# Reshaping a nanobody against the LeuA allosteric domain

A leucine on one strand of the target lay against three side chains of the starting nanobody, with a helix bearing both greasy and charged residues close by. That target was the allosteric (dimerisation) domain-containing protein of the 2-isopropylmalate synthase LeuA type from Actinomycetota. All structures and binding outcomes here were computed, and none was measured.

Target sequence: MFERPAIISIEESAAEDHTRVAITLSWHDERYRGEAVGLSDPALRPRLVGEATLRAVEQVAHNRIRLRLGAVATTDLGPSQVAMAQVELDGDNGPFVGSALLKDRDASAATVRAVLDAINRRLEQVL

Starting nanobody: EVQLVESGGGLVQAGGSLRLSCVASGITLSKHQLAWYRQPPGNERDWVATIHGDKTAYADSVKGRFTVSRDNAKNTLYLQMNSLEPEDTATYYCWDQQNSIWGQGTLVTVSS

In silico complex, binder last:
Amino acid sequence: MFERPAIISIEESAAEDHTRVAITLSWHDERYRGEAVGLSDPALRPRLVGEATLRAVEQVAHNRIRLRLGAVATTDLGPSQVAMAQVELDGDNGPFVGSALLKDRDASAATVRAVLDAINRRLEQVL
Amino acid sequence: EVQLVESGGGLVQAGGSLRLSCVASGITLSKHQLAWYRQPPGNERDWVATIHGDKTAYADSVKGRFTVSRDNAKNTLYLQMNSLEPEDTATYYCWDQQNSIWGQGTLVTVSS
């Protein structure tokens, strides 16, 4: 059965002018951390979360892959909200798309899951 | 192809100044969130400064000494570094968050 990186933590610390996001993933009993920093603007937060997630995934892969975030979005789907992410992998046909439902209006957690969903099958081939 | 190329690094005495440039090709930077990061020898990459539109933000360690700016006509991001300290020694990278693209870096060495 294929094992996937698990989310350990999503840490967000906001100063007045900038926000730092750190994502910690677990893989084979090891922890891998990724960070991103940007302006403190709610409209920019989902992309910051997505960037930090990709940096963590690159650590899981020991920098053997390079990932770029193409897009992130949140949208209504009937009574639900969905996070979507578009991810590109250097040297591979793309883009890869993933999605995840928001739970309790937690857009950050859904964005992390959407990013991981976008690249899961490619990670199976690398990890 | 989209590329970011940093330049302007070098050896400078403590208290000195340098201006770094990051020239973009294949993309237009005018509305992007852009940043400078640095990687001290043997350490991880650290955030230095961000610019988006007319707003800027700086790491506490550089605030008041470093200024980030952008020249849209030249498609270039700048970092003016004043009052340099040996602890500022690092490879400096520009980052375009919109495209998730790093430059290749430029080395700054500050001697005491």
């Amino acid at each position: 059965m294929f094992e996937r990186p698990a989310i350990i933590s999503i840490e967000e610390s906001a100063a007045e002018d900038h926000t730092r996001v750190a994502i910690t993933l677990s893989w084979h009993d090891e922890r891998y951390r990724g960070e991103a920093v940007g302006l403190s603007d709610p409209a920019l937060r989902p992309r910051l979360v997505g960037e930090a997630t990709l940096r963590a995934v690159e650590q899981v892969a020991h920098n053997r892959i390079r990932l770029r975030l193409g897009a992130v979005a949140t949208t209504d789907l009937g009574p639900s909200q969905v996070a979507m992410a578009q991810v590109e992998l250097d040297g591979d046909n793309g883009p890869f798309v993933g999605s995840a439902l928001l739970k309790d209006r937690d857009a950050s957690a859904a964005t992390v899951r959407a990013v991981l969903d976008a690249i899961n099958r490619r990670l199976e081939q690398v990890l | 192809e989209v590329q970011l190329v940093e330049s302007g690094g070098g050896l400078v005495q403590a208290g000195g100044s340098l201006r770094l440039s990051c020239v973009a090709s294949g993309i237009t930077l005018s509305k992007h969130q852009l940043a400078w990061y640095r990687q001290p020898p043997g350490n991880e990459r650290d955030w230095v400064a961000t610019i988006h539109g007319d707003k800027t933000a700086y790491a506490d360690s550089v605030k008041g000494r470093f200024t980030v700016s952008r020249d849209n006509a030249k498609n270039t991001l700048y970092l003016q570094m004043n009052s340099l300290e040996p602890e500022d020694t690092a490879t400096y990278y520009c980052w375009d968050q919109q495209n998730s693209i790093w430059g290749q870096g430029t080395l700054v060495t500050v001697s005491s």

Residues are numbered sequentially along each chain, without an antibody numbering scheme. The nanobody's Thr50, His52 and Lys55, in the CDR2 loop, surrounded target Leu39, with His52 also reaching target Leu44. Framework Trp47 rested on target His18 and Val37, and CDR2 Ala57 on target Asp17. In CDR3, Gln97 met target Glu51, while Ser100 touched target Arg68 and made a backbone hydrogen bond to target Arg66.

Each design changed nanobody residues in the baseline, the best sequence so far.

## Design 1: alanine 57 to valine, glutamine 97 to leucine, serine 100 to glycine

This design was predicted to be a worse binder than the baseline. Leu97 found the target's Leu44, Arg47 and Leu48, and Val57 added target His18 and Leu39. However, Gly100 lost serine's hydrogen bond and the pose shifted, so new contacts alone did not ensure a better fit.

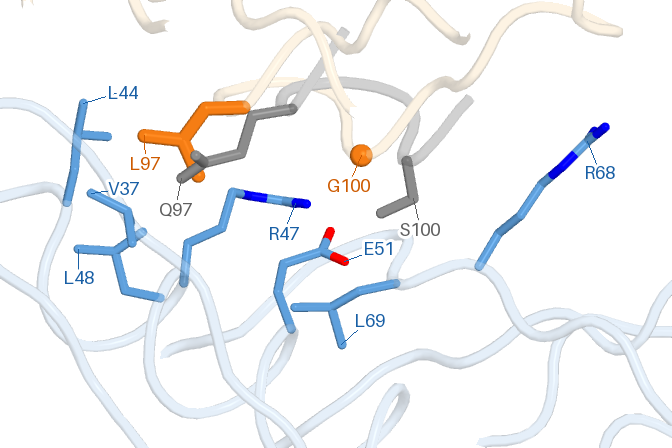
Glutamine 97 to leucine and serine 100 to glycine near target Leu44, Arg47, Leu48 and Arg68, with old side chains gray, new ones orange and target residues blue. Throughout, dashed lines are the polar contacts of just the one model drawn; some don't hold up in repeat predictions, and the text doesn't count them.

## Design 2: histidine 32 to asparagine, glutamine 33 to glutamate, glutamine 97 to phenylalanine

Predicted binding was essentially unchanged. In CDR1, position 32 still made no lasting contact, while Glu33 hydrogen-bonded to the backbone of target Leu39. Phe97 covered target Leu44, Arg47 and Leu48. These gains may have been offset as nanobody Asp46 neared the like-charged target Glu35 and His52 left target Leu44.

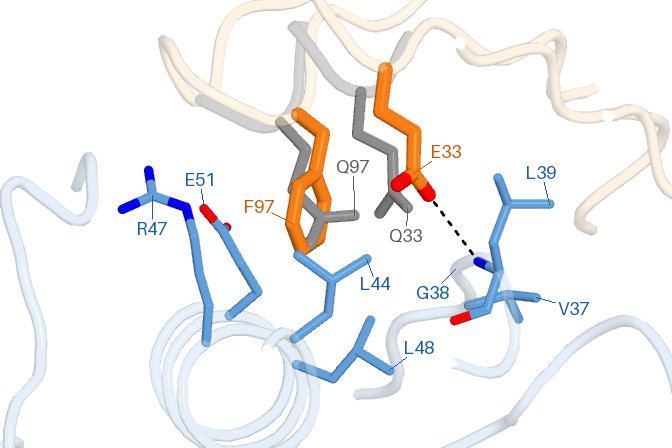
Glutamine 97 to phenylalanine and glutamine 33 to glutamate, with target Leu39, Leu44, Arg47 and Leu48.

## Design 3: threonine 50 to serine, serine 100 to leucine

After these changes, the nanobody was expected to bind far less tightly. No reliable complex emerged, leaving no new contacts to inspect. Serine lacks a methyl group that may have helped against target Leu39, and leucine put bulk among the target's charged residues.

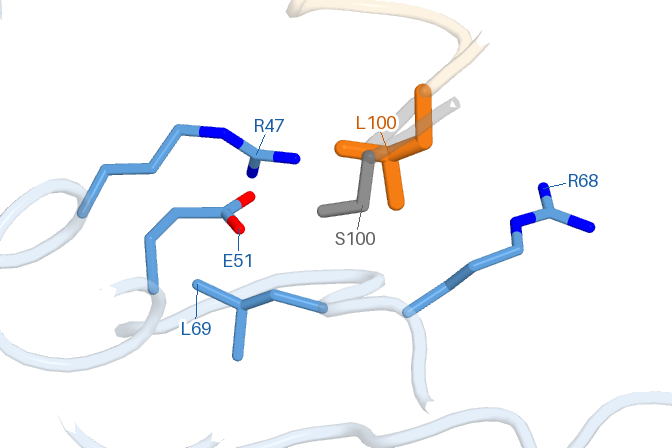
Serine 100 to leucine, with target Arg47, Glu51, Arg68 and Leu69.

## Design 4: tyrosine 58 to histidine, glutamine 98 to alanine

These changes were inconsequential for predicted binding. CDR2 position 58 only grazed target Asp17 with either ring. Ala98 hydrogen-bonded to target Arg47 through its backbone, which needs no particular side chain and may explain why trimming was tolerated.

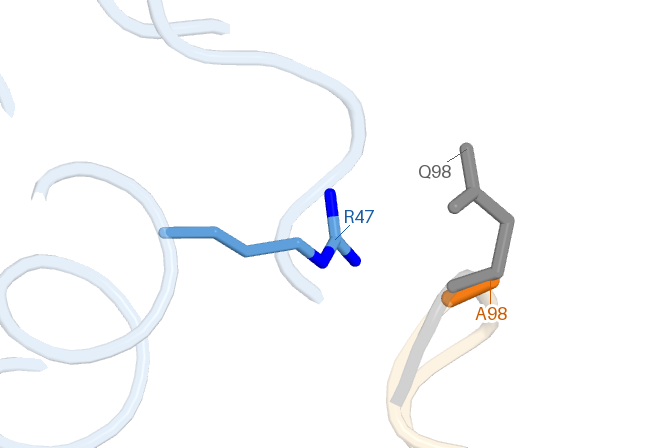
Glutamine 98 to alanine beside target Arg47.

## Design 5: threonine 50 to isoleucine, serine 100 to leucine, isoleucine 101 to leucine

The modelled variant was a worse binder than the baseline. Ile50 moved from target Leu39 to Val37 and Gly38, and His52 lost target Leu44. Leu100 kept the backbone bond to target Arg66 but traded Arg68 for target Arg55, while Leu101 stayed peripheral. A new salt bridge between nanobody Asp46 and target Arg20 evidently did not compensate.

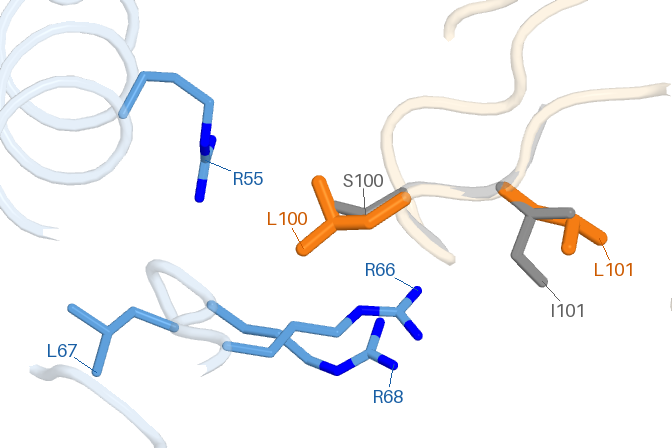
Serine 100 to leucine and isoleucine 101 to leucine near target Arg55, Arg66 and Arg68, with the old binder laid onto the new pose.

## Design 6: threonine 56 to asparagine, alanine 57 to serine

Predicted binding decreased sharply, and the nanobody could not be placed with confidence. Thr56 had only skimmed the target, and Ala57 had rested on target Asp17. Those contacts do not explain so large a loss from such modest changes.

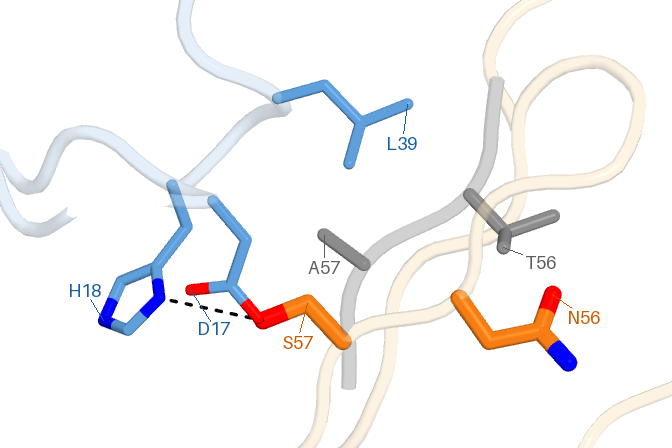
Alanine 57 to serine and threonine 56 to asparagine, with target Asp17, His18 and Leu39.

## Design 7: lysine 55 to tryptophan, serine 100 to lysine

This nanobody was expected to bind much less tightly, and its position was uncertain. A rigid tryptophan may have fitted target Leu39 less well than lysine's flexible chain. Lys100 also brought a positive charge toward target Arg66 and Arg68.

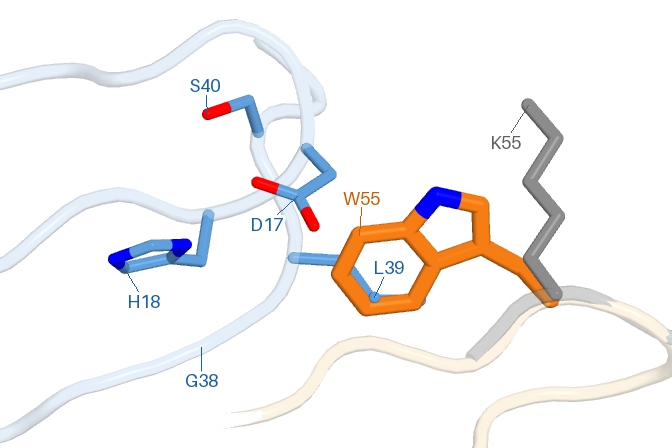
Lysine 55 to tryptophan near target Gly38, Leu39 and Ser40, with the variant laid onto the earlier design's pose.

## Design 8: lysine 55 to leucine, threonine 56 to aspartate, asparagine 99 to tryptophan

These changes harmed predicted binding. Leu55 still lay against target Leu39, and Asp56 and CDR3 Trp99 remained marginal, so the contacts offer no clear cause. One possibility is that removing a positive charge and adding a negative one suited the neighborhood of target Asp17 poorly.

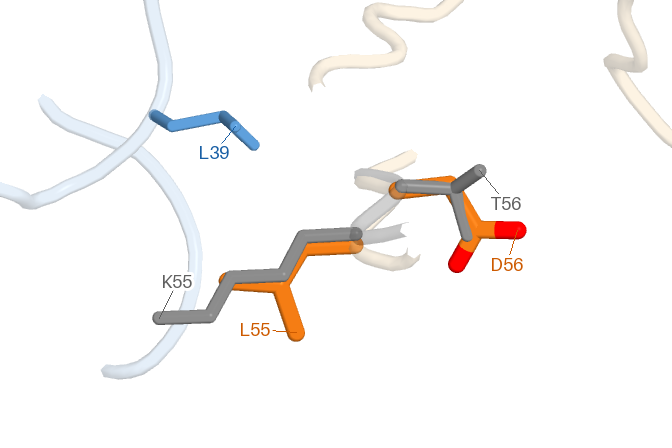
Lysine 55 to leucine and threonine 56 to aspartate beside target Leu39.

## Design 9: glutamine 33 to glutamate, threonine 50 to isoleucine, asparagine 99 to proline

This design was computed to be a weaker binder than the baseline. Glu33 lacked the hydrogen bond seen in design 2, and Pro99 hardly reached the target. Ile50 touched target Gly38 and Leu39, but His52 lost target Leu44. Isoleucine's extra bulk or proline's stiffness could have disturbed the fit.

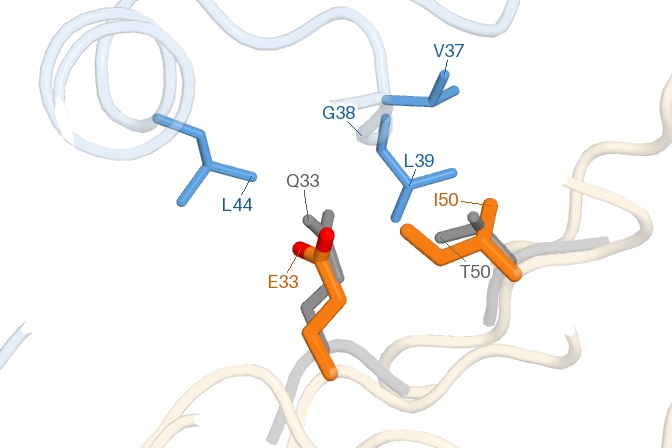
Threonine 50 to isoleucine and glutamine 33 to glutamate, with target Val37, Gly38, Leu39 and Leu44.

## Design 10: lysine 55 to arginine, glutamine 97 to phenylalanine

Predicted binding increased, and both changes entered the baseline. Nanobody Arg55 kept lysine's contact with target Leu39 and added a hydrogen bond to the backbone of target Ser40. Phe97 left target Glu51 to cover Leu44, Arg47 and Leu48, making a backbone hydrogen bond to Arg47. Phe97 had also appeared in a tie, so the gain cannot be assigned to it alone.

In this new baseline, Ser100 hydrogen-bonded to target Glu51 and the backbone of target Leu69.

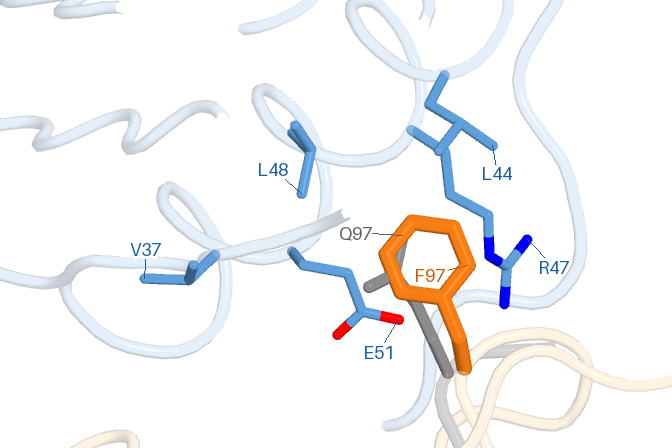
Glutamine 97 to phenylalanine, with target Leu44, Arg47, Leu48 and Glu51.

## Design 11: glutamine 33 to tyrosine, phenylalanine 97 to histidine, serine 100 to glycine

The nanobody was now expected to bind less tightly than the baseline. Tyr33 added a contact with target Leu44, but His97 abandoned the target's helix leucines for a hydrogen bond to Glu51. Gly100 lost both of serine's hydrogen bonds. These losses apparently outweighed new salt bridges to target Asp17 and Asp41.

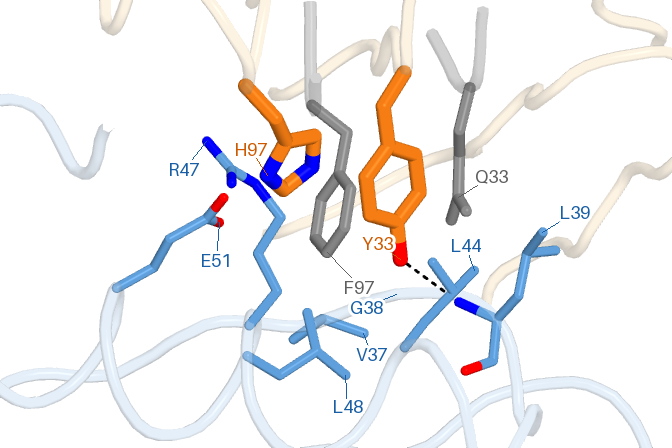
Phenylalanine 97 to histidine and glutamine 33 to tyrosine, with target Leu39, Leu44, Leu48 and Glu51.

## Design 12: alanine 57 to phenylalanine, asparagine 99 to alanine

This pair was very harmful to predicted binding, yielding no dependable structure. Phenylalanine may have been too large for alanine's place against target Asp17. Asn99 had made a backbone hydrogen bond to target Arg68, and replacing it may have altered the loop's shape.

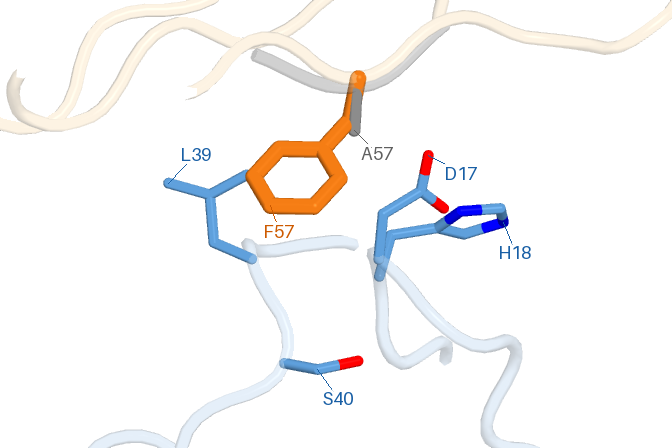
Alanine 57 to phenylalanine near target Asp17, His18 and Leu39, with the variant laid onto the earlier design's pose.

## Design 13: phenylalanine 97 to leucine, serine 100 to glutamate

The variant was predicted to be a far worse binder than the baseline. Glu100 formed a salt bridge with target Arg47 but sat near target Glu51, replacing a hydrogen bond with likely repulsion. Leu97 touched target Arg47 and Glu51 without reaching either helix leucine.

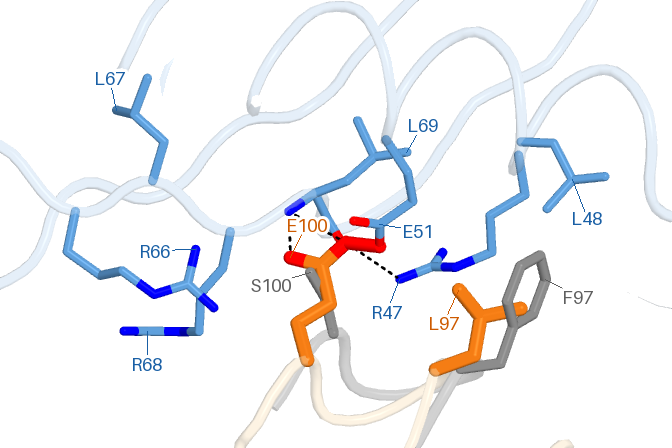
Serine 100 to glutamate and phenylalanine 97 to leucine, with target Arg47, Leu48, Glu51 and Arg68.

## Design 14: alanine 57 to lysine, phenylalanine 97 to aspartate

Computed binding fell steeply, with no trustworthy placement. Aspartate offered a charge where phenylalanine had covered target Leu44 and Leu48, probably a poor exchange. Lys57 could in principle pair with target Asp17, but may have lacked room.

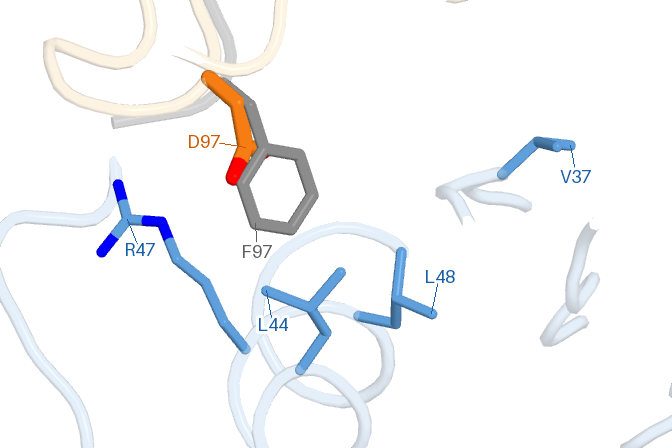
Phenylalanine 97 to aspartate near target Leu44, Arg47 and Leu48, with the variant laid onto the earlier design's pose.

## Design 15: tryptophan 95 to histidine, asparagine 99 to tryptophan, serine 100 to glutamate

This nanobody was expected to bind far less tightly. In CDR3, His95 lost tryptophan's contact with target Glu51, and Trp99 lost the backbone bond to target Arg68. Glu100 paired with target Arg55 but lay near target Glu51 and Glu58. Again, a salt bridge came with like-charged neighbors.

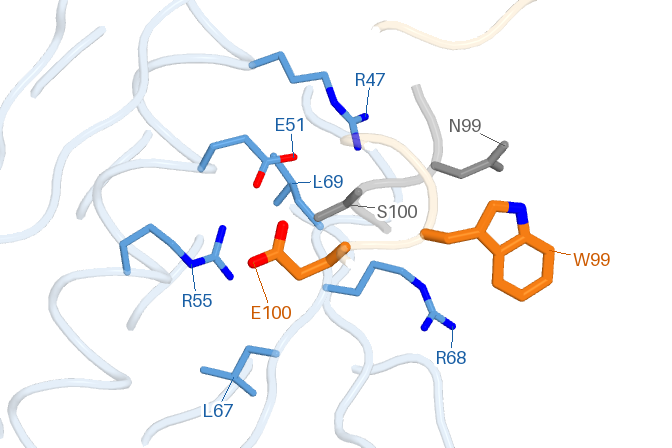
Serine 100 to glutamate and asparagine 99 to tryptophan, with target Glu51, Arg55 and Arg68.

## Design 16: glutamine 98 to glutamate, serine 100 to tyrosine

These changes were highly detrimental to predicted binding, and no convincing complex formed. Tyrosine carries its hydroxyl much farther out than serine, probably too far to preserve the bond to target Glu51. Glu98 also added a negative charge to the loop facing that residue.

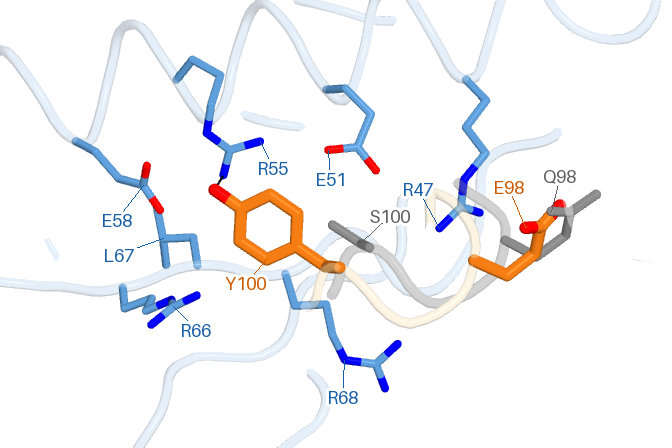
Serine 100 to tyrosine and glutamine 98 to glutamate, with target Arg47, Glu51, Arg55 and Arg68.

## Design 17: arginine 55 to leucine, phenylalanine 97 to tyrosine, serine 100 to isoleucine

The modelled variant was a much worse binder than the baseline, with an unresolved binding position. Leu55 and Ile100 lacked the polar groups suited to the target's Ser40 backbone and Glu51, while Tyr97 brought a hydroxyl toward its helix leucines. Any of these could have contributed.

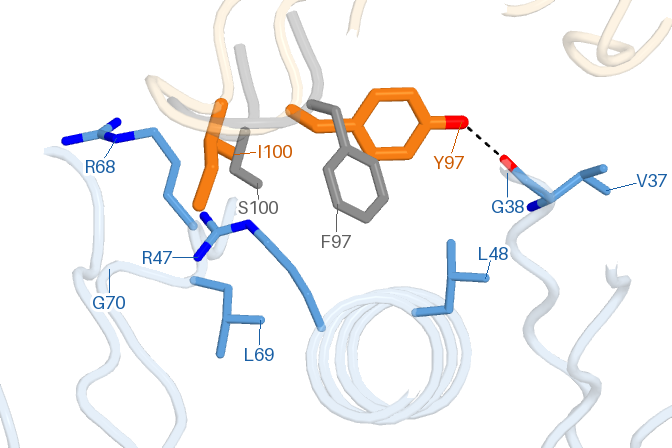
Serine 100 to isoleucine and phenylalanine 97 to tyrosine, with target Arg47, Leu48, Arg68 and Leu69.

## Design 18: phenylalanine 97 to leucine, glutamine 98 to phenylalanine, isoleucine 101 to tyrosine

Predicted binding rose, and all three changes were carried into the baseline. Leu97 retained phenylalanine's contacts and added target Glu51. Phe98 kept the backbone bond to target Arg47, while Tyr101 only brushed target Arg66 and Arg68. Leu97 had featured in two weaker designs, both lacking Ser100, so its value may depend on the surrounding loop. No single change was isolated.

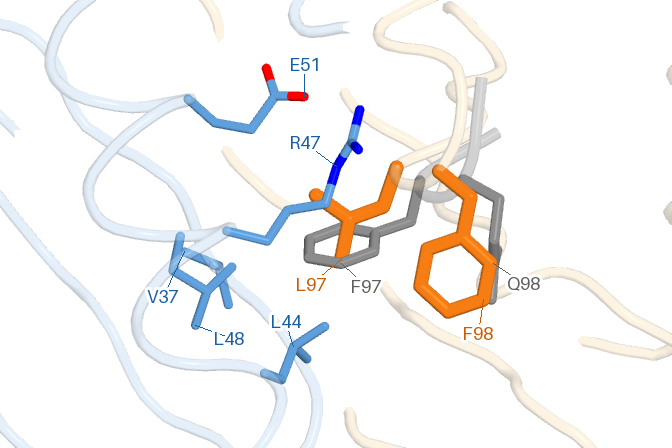
Phenylalanine 97 to leucine and glutamine 98 to phenylalanine, with target Leu44, Arg47, Leu48 and Glu51.

## Design 19: leucine 97 to glutamine, phenylalanine 98 to histidine, asparagine 99 to histidine

The nanobody was expected to bind far less tightly than the baseline. Gln97 kept its backbone bond to target Arg47 but lost its packing on the helix. His98 lost its own backbone bond, and His99 stayed marginal. Renewed His52 contacts with target Leu39 and Leu44 apparently could not make up for a looser CDR3.

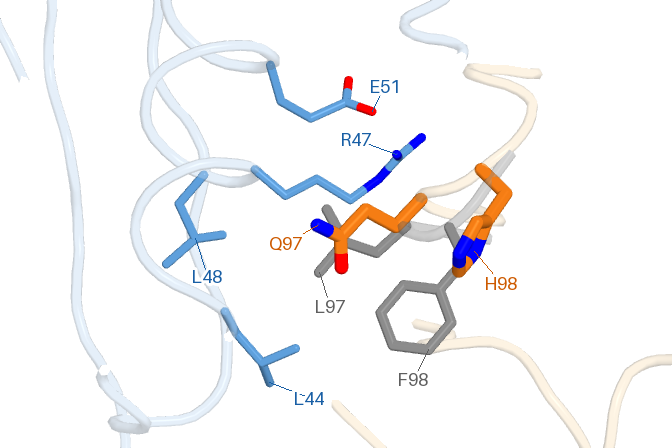
Leucine 97 to glutamine and phenylalanine 98 to histidine, with target Leu44, Arg47, Leu48 and Glu51.

## The resulting nanobody

Design 18 was the best overall, with a confidently modelled interface and far better predicted binding than the start. Its net changes were lysine 55 to arginine, glutamine 97 to leucine, glutamine 98 to phenylalanine and isoleucine 101 to tyrosine.

Final nanobody: EVQLVESGGGLVQAGGSLRLSCVASGITLSKHQLAWYRQPPGNERDWVATIHGDRTAYADSVKGRFTVSRDNAKNTLYLQMNSLEPEDTATYYCWDLFNSYWGQGTLVTVSS

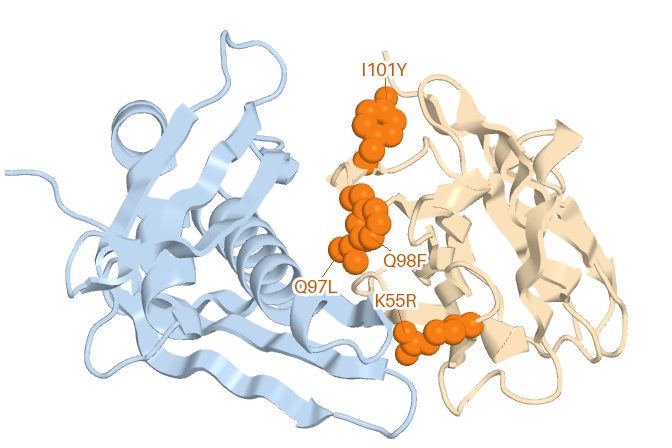
The final complex, with the target pale blue, the nanobody pale orange and side chains differing from the start as orange spheres.

## What this target wanted

Because changes always came in groups, these preferences are inferences. The predictions favored a nonpolar side chain at nanobody position 97, leucine or phenylalanine, against target Leu44 and Leu48. Backbone hydrogen bonds from positions 97 and 98 held target Arg47, and Trp95 covered target Glu51. At position 100 they favored serine, small and able to hydrogen-bond to Glu51; every design replacing it fared worse.

Around target Leu39, the predictions favored nanobody Gln33, Thr50 and Arg55, whose long chain and polar tip served both that leucine and the Ser40 backbone. Trp47 stayed on target His18 and Val37, and the small Ala57 on target Asp17.

They disfavored designs with polar replacements at 97, bulk or charge at 100, leucine or tryptophan at 55, or changes to Thr50, Ala57 or Asn99. On this surface of mixed charges, new salt bridges did not rescue predicted binding when existing packing and hydrogen bonds were lost.